The target is toxin ParE1/3/4 from Rhizobiaceae.

Target sequence: MTGRYSILYLPEAVRELIDIHDMIAAYAGIHIAGQKLADIEAVTKRLAEMPYKAPIRDGFPSGLRTIPAGQKAVICFTVDDEEQTVRIVAISYAGSDWMSKARDRLESFR

Starting nanobody, numbered sequentially along the chain: QVQLVESGGGLVQVGGSLRLSCVVSGSELFYIGVGWYRQAPGKRREMVADILMAGSTNYAGSVKGRFTISRDNAKKTSYLQMNNVKPEDTGVYYCRLLTGGDYWGQGTQVTVSS

Backbone model:
């Protein structure tokens, strides 16, 4: 029934994951940082099964979608049906400005 | 400078097992995630399995329960254990960093024979 989509991160989103991990580790320790990344990954894993769960956000190009991941993170992504891929465009943590980042990154798509 | 090298492909009988390896060099991005894909002749490349930074795994429905993805962070190597292989598993297997940079290996051929 359900298809499985690949997950790909834009390079900027990869850096955000690393930065989020390092920030949390500095304040709360490695164990808690790992748990928070696992929470983000759990949401990402569900997107591979159900990529259309979150609606497209108005005002963004290329069909941007967002979904909360825990209390402090927002995952910004697009769905490419031709490649069966969920592309993670940005990951915001603790109120960082994901709207501007996601817009800039989406406009860099060809 | 980033290189991904697949190995371990070859001929395997239906119902047999094979382990593929993907060694990644020149990138610290290995830890974010690695994916395995395959392409049969005349078909598009399809996802087989991936493993993410905290260890979450995904599998295509056609391989779930038969294939296992794993990694060794110290060796920057991902493994794909293929058990109970079927003729439809025949194809070129590629590994990939799960980034938007389209980093792929050259592939390793797996051929399942009766």
């Amino acid at each position: 029934m359900t298809g499985r989509y690949s997950i790909l991160y834009l390079p900027e989103a990869v850096r955000e994951l690393i930065d989020i991990h390092d920030m949390i580790a500095a304040y709360a320790g490695i164990h808690i940082a790992g748990q928070k990344l696992a929470d983000i990954e759990a949401v990402t894993k569900r997107l591979a099964e159900m990529p259309y769960k979150a609606p497209i956000r108005d005002g963004f190009p290329s069909g941007l979608r967002t979904i909360p991941a825990g209390q402090k993170a927002v995952i910004c992504f697009t769905v490419d049906d031709e490649e069966q891929t969920v592309r993670i465009v940005a990951i915001s943590y603790a109120g960082s400005d994901w709207m501007s980042k996601a817009r800039d990154r989406l406009e860099s798509f060809r | 400078q980033v290189q991904l090298v697949e190995s371990g492909g070859g001929l395997v009988q239906v119902g047999g097992s094979l382990r593929l390896s993907c060694v990644v060099s020149g990138s610290e991005l290995f830890y974010i995630g690695v994916g395995w894909y395959r392409q049969a002749p005349g078909k598009r490349r399809e996802m087989v399995a991936d493993i993410l930074m905290a260890g979450s795994t995904n599998y295509a429905g056609s391989v779930k329960g038969r294939f296992t993805i794993s990694r060794d962070n110290a060796k920057k190597t991902s493994y794909l254990q293929m058990n109970n292989v079927k003729p439809e598993d025949t194809g070129v297997y590629y590994c990939r960093l799960l980034t938007g940079g389209d980093y792929w290996g050259q592939g390793t051929q797996v051929t399942v024979s009766s």

All structures and binding outcomes here are predicted by computation, and none comes from a laboratory measurement.

The first variant, G33P in CDR1, is predicted to bind more tightly than the starting nanobody, which the calculation cannot place reliably on the target. Pro33 makes no consistent contact with the toxin, so contacts do not explain the gain. Proline restricts the backbone far more than glycine does and may help hold the loop in shape. This variant becomes the parent sequence.

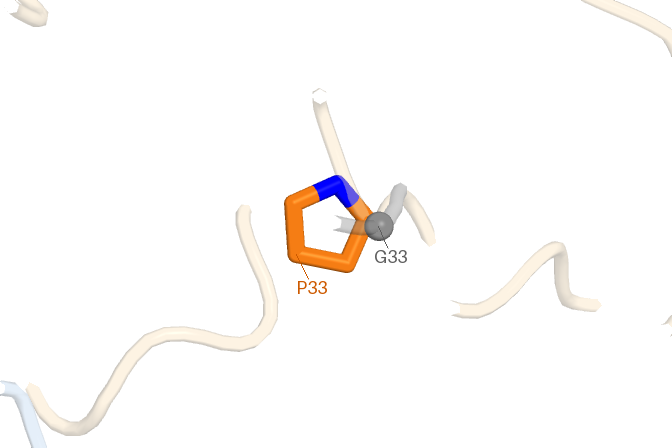
G33P, with no target residue near enough to draw; close-ups show the old side chain in gray, the new in orange and target residues in blue. These views use one predicted model apiece and draw its polar contacts as dashes; the text follows the consensus of the predictions, so the two can differ.

L29I, also in CDR1, leaves predicted affinity essentially unchanged. Leucine and isoleucine both rest against the target's Val14, and this nonpolar contact seems indifferent to where the side chain branches. The parent sequence keeps Leu29.

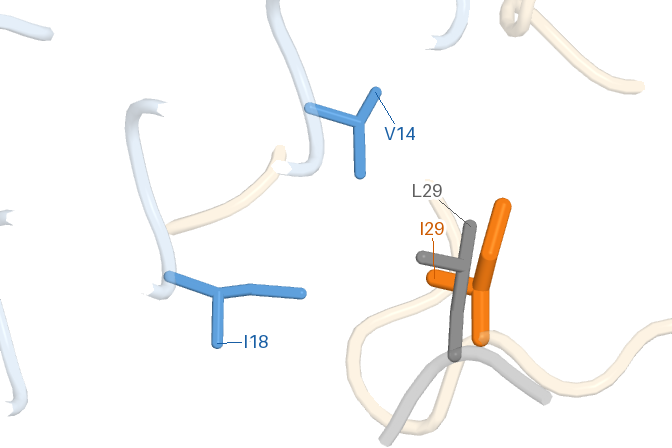
L29I beside target residues Val14 and Ile18.

With M53F/A54R in CDR2, predicted affinity increases. Phe53 lies against the target's Tyr9, Val14 and Leu17, as methionine did, and Arg54 inherits alanine's contacts with Leu37 and Glu41. Both positions keep their backbone hydrogen bonds to Glu41. Elsewhere, the binder's Tyr37 and Arg96 now touch the toxin's Ser6 and Leu8, respectively. A rigid aromatic ring may fill the hydrophobic patch better than methionine, although this variant cannot separate the two mutations. Both are carried forward.

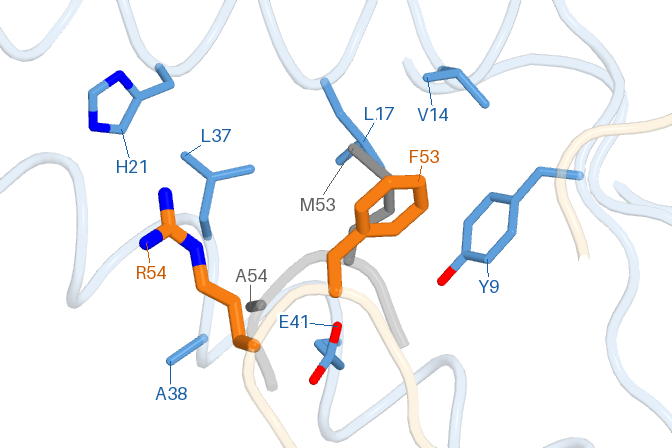
M53F/A54R among target residues including Tyr9, Val14, Leu17, Leu37 and Glu41.

The calculation is indifferent to Y59F, at the end of CDR2. This residue hydrogen-bonds to the target's Arg4 through its backbone, which phenylalanine does equally well, so the tyrosine hydroxyl appears dispensable. Tyr59 stays.

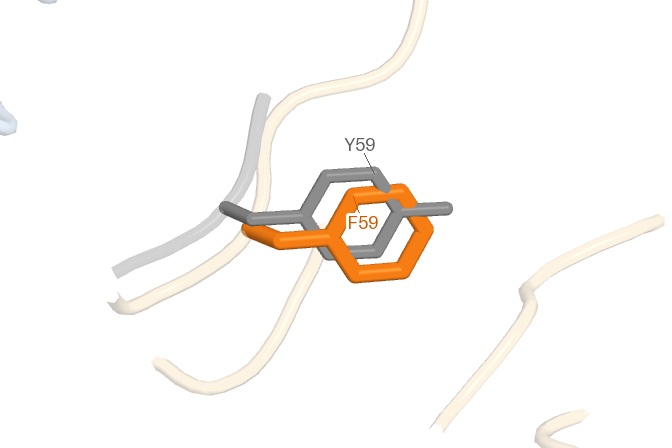
Y59F, with no target residue close enough to be drawn.

S56I/T57N, in the same loop, is predicted to bind much more weakly. In the parent sequence, Ser56 hydrogen-bonds to the target's Glu41 through both backbone and side chain and also touches Lys45, while the backbone of Thr57 bonds to Lys45. The variant has no dependable binding mode. Isoleucine would replace a hydroxyl with hydrocarbon beside a carboxylate, a plausible cause, though Asn57 may contribute.

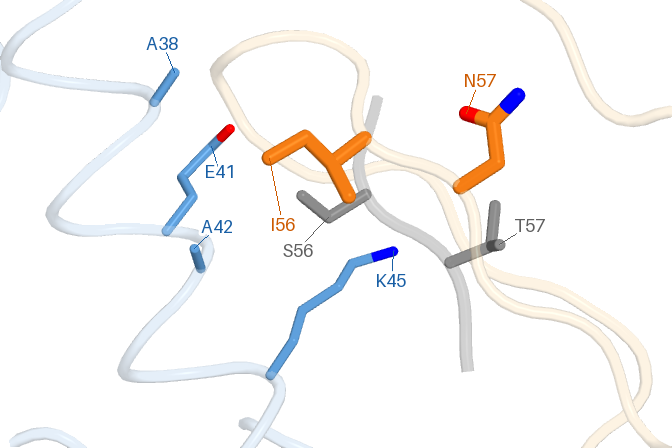
S56I/T57N near target residues Glu41 and Lys45.

The CDR2 pair L52R/R54V is strongly disfavored by the calculation. Leu52 normally nestles between the target's Ile7, on a strand, and Glu41, on a helix, and Arg54 lies along Leu37 and Glu41. After the mutations, the nanobody's position becomes uncertain. Arginine may be too long and polar for leucine's place, but valine's share in the loss is unknown.

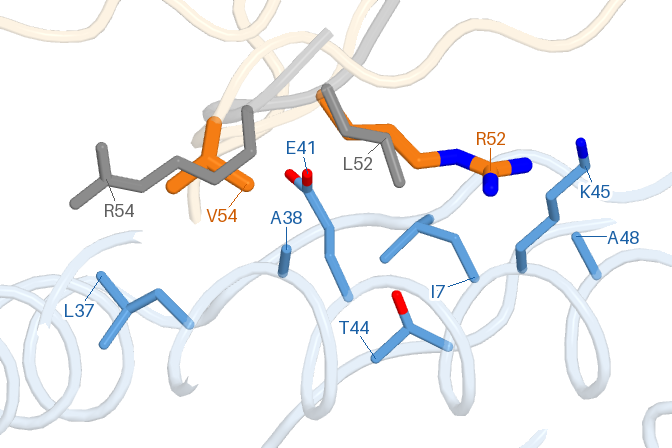
L52R/R54V with target residues including Ile7, Leu37 and Glu41.

For T57E/L98E, which spans CDR2 and CDR3, predicted affinity decreases sharply. Yet Glu57 keeps the backbone hydrogen bond to the target's Lys45, and Glu98 keeps the main-chain pairing with Tyr9 while adding contact with Ile7 and Leu8. The contacts alone do not account for the drop. One possibility is the cost of stripping water from a carboxylate beside those nonpolar residues, but either mutation could be responsible.

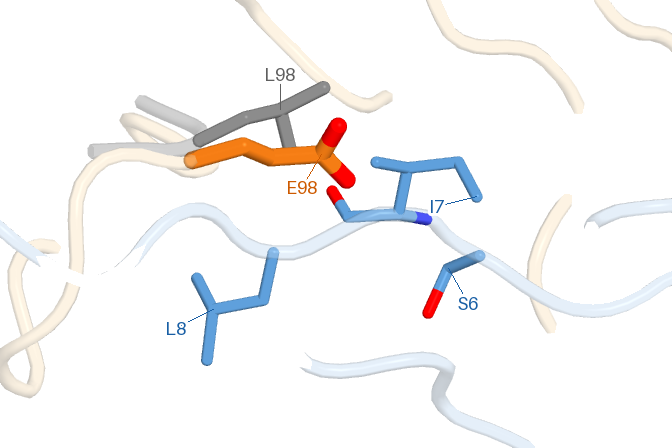
L98E next to target residues Ser6, Ile7 and Leu8.

L52N on its own is predicted to bind far more weakly. Where leucine sat against the target's Ile7 and Glu41, asparagine gives no reliable complex. The two side chains are fairly close in size, which suggests that this site needs hydrophobic character.

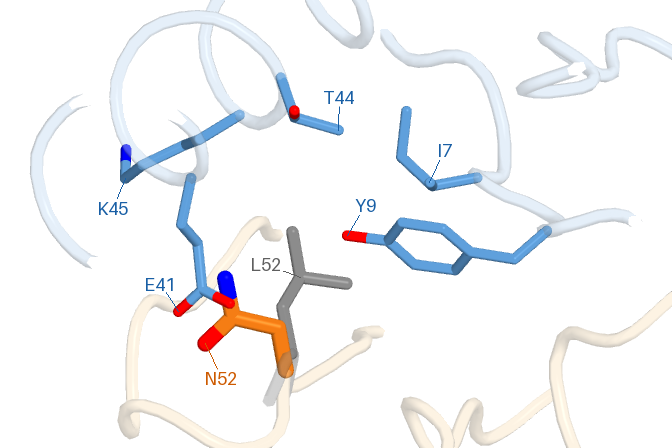
L52N laid onto the parent sequence's pose, near target residues Ile7, Tyr9 and Glu41.

Next comes L52R/R54Q, and predicted affinity falls steeply. The calculation no longer settles on an arrangement, leaving the contacts with the target's Ile7, Leu37 and Glu41 in doubt. Arg52 has now fared badly with two different partners at position 54, which, together with L52N, points to the loss of leucine as the likely cause.

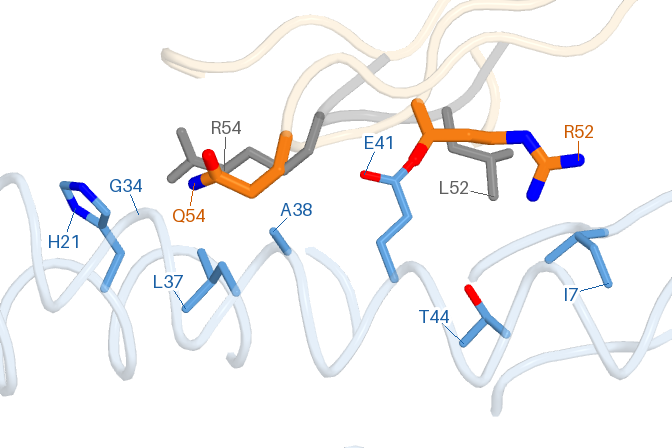
L52R/R54Q with target residues including Ile7, Leu37 and Glu41.

R54Y makes no appreciable difference to predicted binding. Tyrosine preserves the contacts with the target's Leu37 and Glu41, including the backbone hydrogen bond, and also reaches Ala38. Arginine's positive charge therefore seems unnecessary, despite the nearby glutamate. With nothing gained, the parent sequence retains Arg54.

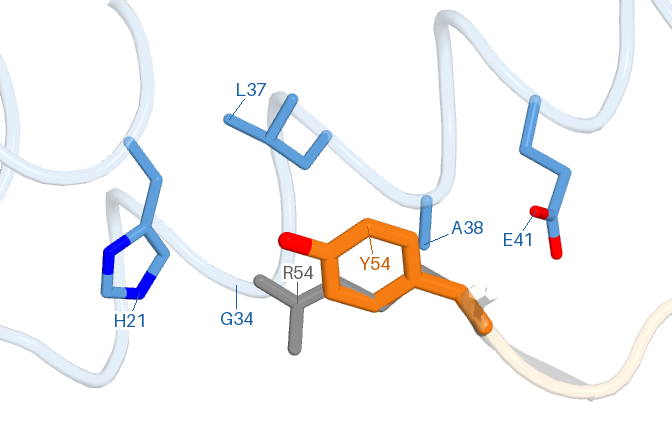
R54Y alongside target residues Leu37, Ala38 and Glu41.

The calculation heavily disfavors L52D/Y59V. The parent sequence uses these positions to touch the target's Ile7 and Glu41 and to hydrogen-bond with Arg4, whereas the variant cannot be placed with any certainty. Aspartate would remove nonpolar surface and put a negative charge beside Glu41. That fits the other results at position 52, though an effect of Val59 cannot be excluded.

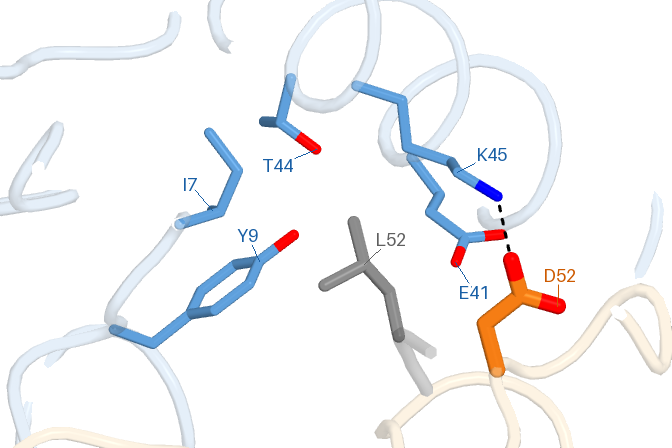
L52D near target residues Ile7, Tyr9 and Glu41.

In CDR3, L98Y greatly decreases predicted affinity. Leu98 pairs its main chain with that of the target's Tyr9, but with tyrosine no convincing complex emerges. The leucine side chain has no steady target contact to lose, so the reason is unclear; it may help shape the loop for that pairing.

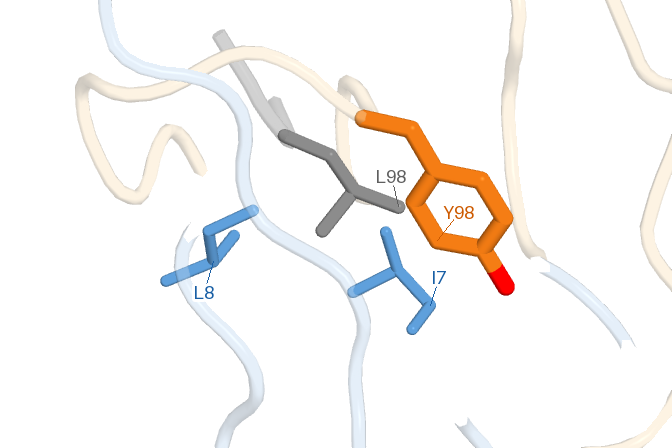
L98Y beside target residues Ile7 and Leu8.

L98M/G100H, both in CDR3, is predicted to bind much more weakly. Met98 keeps the main-chain hydrogen bond to the target's Tyr9 and adds contact with Ile7. His100, however, only grazes Tyr9 and Pro11, losing the backbone bond that glycine made to Tyr9. Glycine may permit a conformation or close approach that histidine cannot, although Met98 could share the blame.

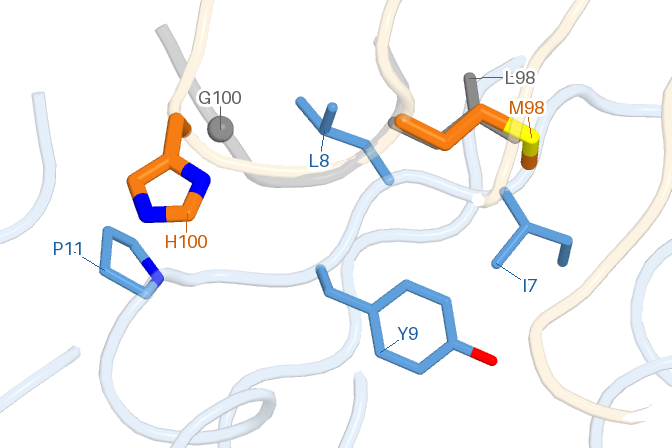
L98M/G100H with target residues Ile7, Leu8, Tyr9 and Pro11.

The single mutation L98R is strongly disfavored by the calculation. The binding mode becomes unreliable, and with it the main-chain bond to the target's Tyr9. Every variant replacing Leu98, whether with a charged, aromatic or flexible nonpolar residue, has done poorly, hinting that leucine's particular shape matters.

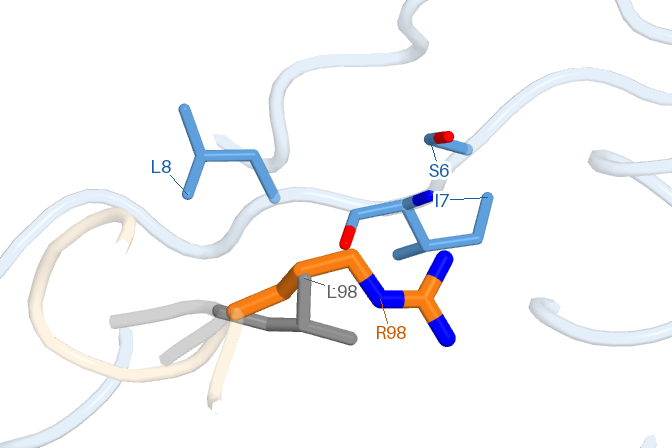
L98R near target residues Ser6, Ile7 and Leu8.

One position along, T99I is predicted to bind more tightly. Threonine touched the target's Val14, and isoleucine covers both Val14 and Pro11. It keeps threonine's branching near the backbone while trading the hydroxyl for more hydrocarbon, which probably suits this nonpolar end of the helix. The wider interface shifts too: the binder's Pro33 meets Tyr9, Met47 meets Arg4 and Phe53 extends to Ile18, while Tyr37 and Arg96 ease away from the toxin's Ser6 and Leu8. Ile99 joins the parent sequence.

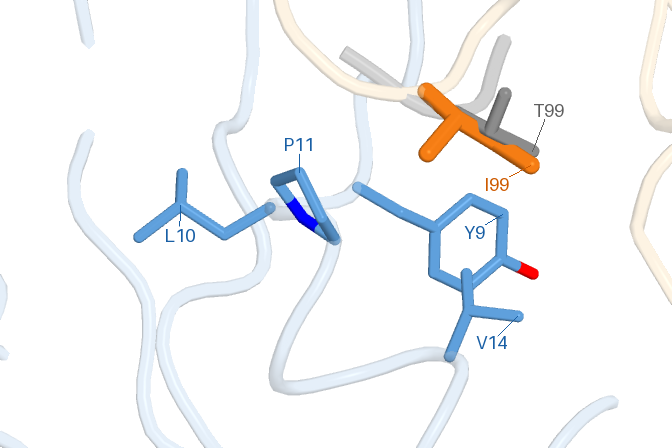
T99I with target residues Tyr9, Leu10, Pro11 and Val14.

With I99M, predicted affinity decreases markedly. Methionine still reaches the target's Val14 but not Pro11, and the contacts just gained by the binder's Pro33, Met47 and Phe53 disappear. Hydrophobicity alone appears insufficient here, and a compact, branched side chain may be what seats the loop.

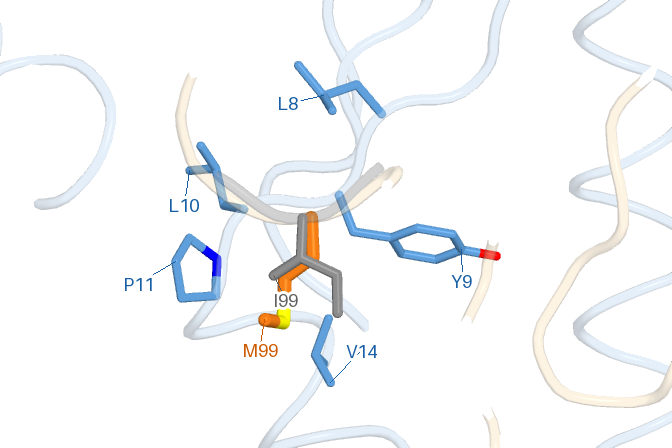
I99M near target residues including Pro11 and Val14.

Back in CDR2, G55V/N58H is predicted to bind far more weakly. Gly55 normally makes a backbone hydrogen bond to the target's Glu41, and Asn58 lies against Arg4 and Lys45. The variant finds no well-defined position on the toxin. Valine may distort the turn around Glu41, or histidine may fit poorly between the two basic residues; the effects cannot be separated.

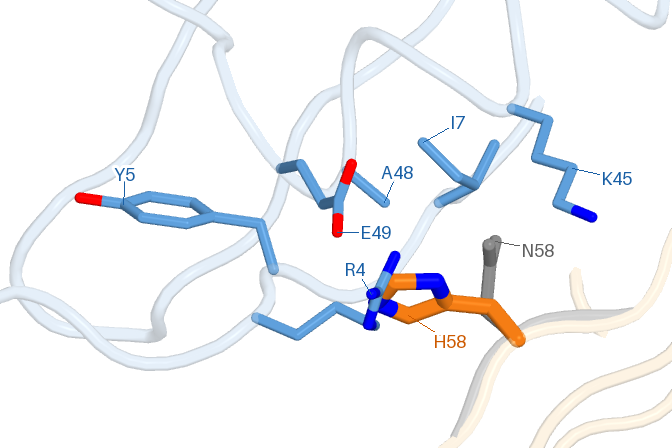
N58H laid onto the parent sequence's pose, near target residues including Arg4 and Lys45.

L29W/I99F, in CDR1 and CDR3, brings a large decrease in predicted affinity. Leu29 and Ile99 both touch the target's Val14, with Ile99 also against Pro11, and the variant lacks a trustworthy binding mode. Two bulky rings converging on one small patch may overcrowd it, though either might be enough alone.

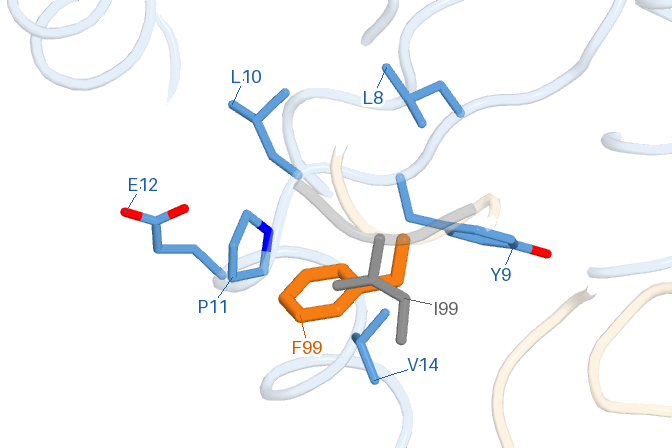
I99F laid onto the parent sequence's pose, near target residues including Pro11 and Val14.

F53L/R96A, in CDR2 and CDR3, is disfavored by the calculation, though less severely. Leu53 keeps the contacts with the target's Tyr9, Val14 and Leu17 and the backbone bond to Glu41, but falls short of Ile18. Arg96 only brushed the toxin's Leu8, and alanine makes no lasting contact. The binder's Tyr37 returns to Ser6, while Pro33 and Met47 lose Tyr9 and Arg4. Reduced coverage of the hydrophobic patch is a reasonable explanation, but R96A may also matter.

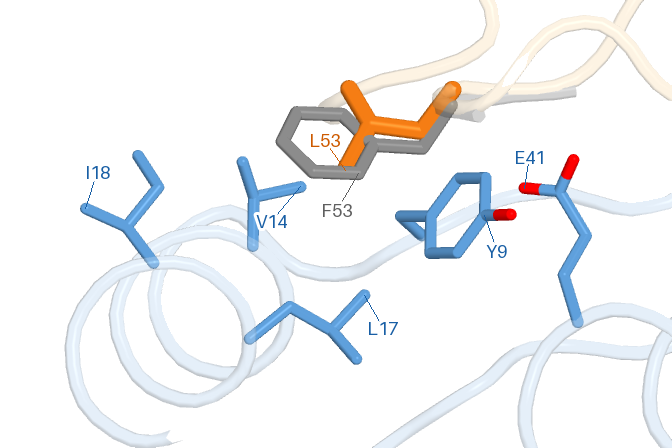
F53L among target residues Tyr9, Val14, Leu17, Ile18 and Glu41.

The best design overall is G33P/M53F/A54R/T99I. It is predicted to bind much more tightly than the starting nanobody, and its interface is modelled with confidence.

Final sequence: QVQLVESGGGLVQVGGSLRLSCVVSGSELFYIPVGWYRQAPGKRREMVADILFRGSTNYAGSVKGRFTISRDNAKKTSYLQMNNVKPEDTGVYYCRLLIGGDYWGQGTQVTVSS

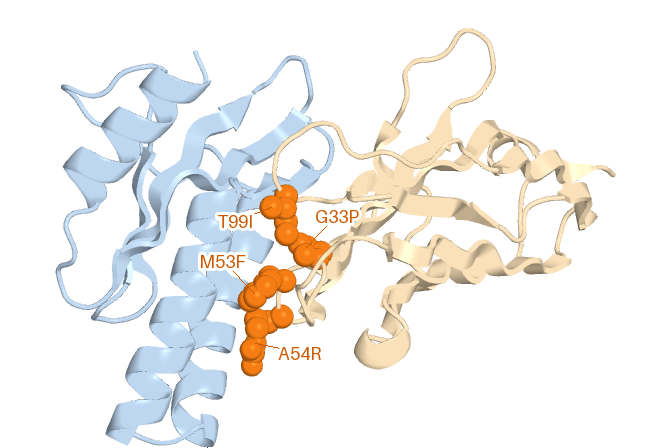
The final complex, with the target in pale blue, the binder in pale orange and side chains that differ from the start as orange spheres.

Against this toxin, the predictions favor a binder that combines backbone hydrogen bonds with well-fitted nonpolar side chains. In CDR2, residues 53 to 56 gather around the target's Glu41, and the backbones of 57 and 59 bond to Lys45 and Arg4. Gly55, Ser56, Thr57 and Asn58 are best retained, although they were changed only in paired mutations. In CDR3, Leu98 and Gly100 pair with the main chain of the target's Tyr9.

The favored side chains are leucine at 52 against the target's Ile7, phenylalanine at 53 over Tyr9, Val14, Leu17 and Ile18, and isoleucine at 99 against Pro11 and Val14, with proline at 33 in support. There is latitude for isoleucine at 29, tyrosine at 54 and phenylalanine at 59. The calculations argue against polar or charged residues at 52, replacing Leu98, methionine at 99, and introducing large rings at both 29 and 99.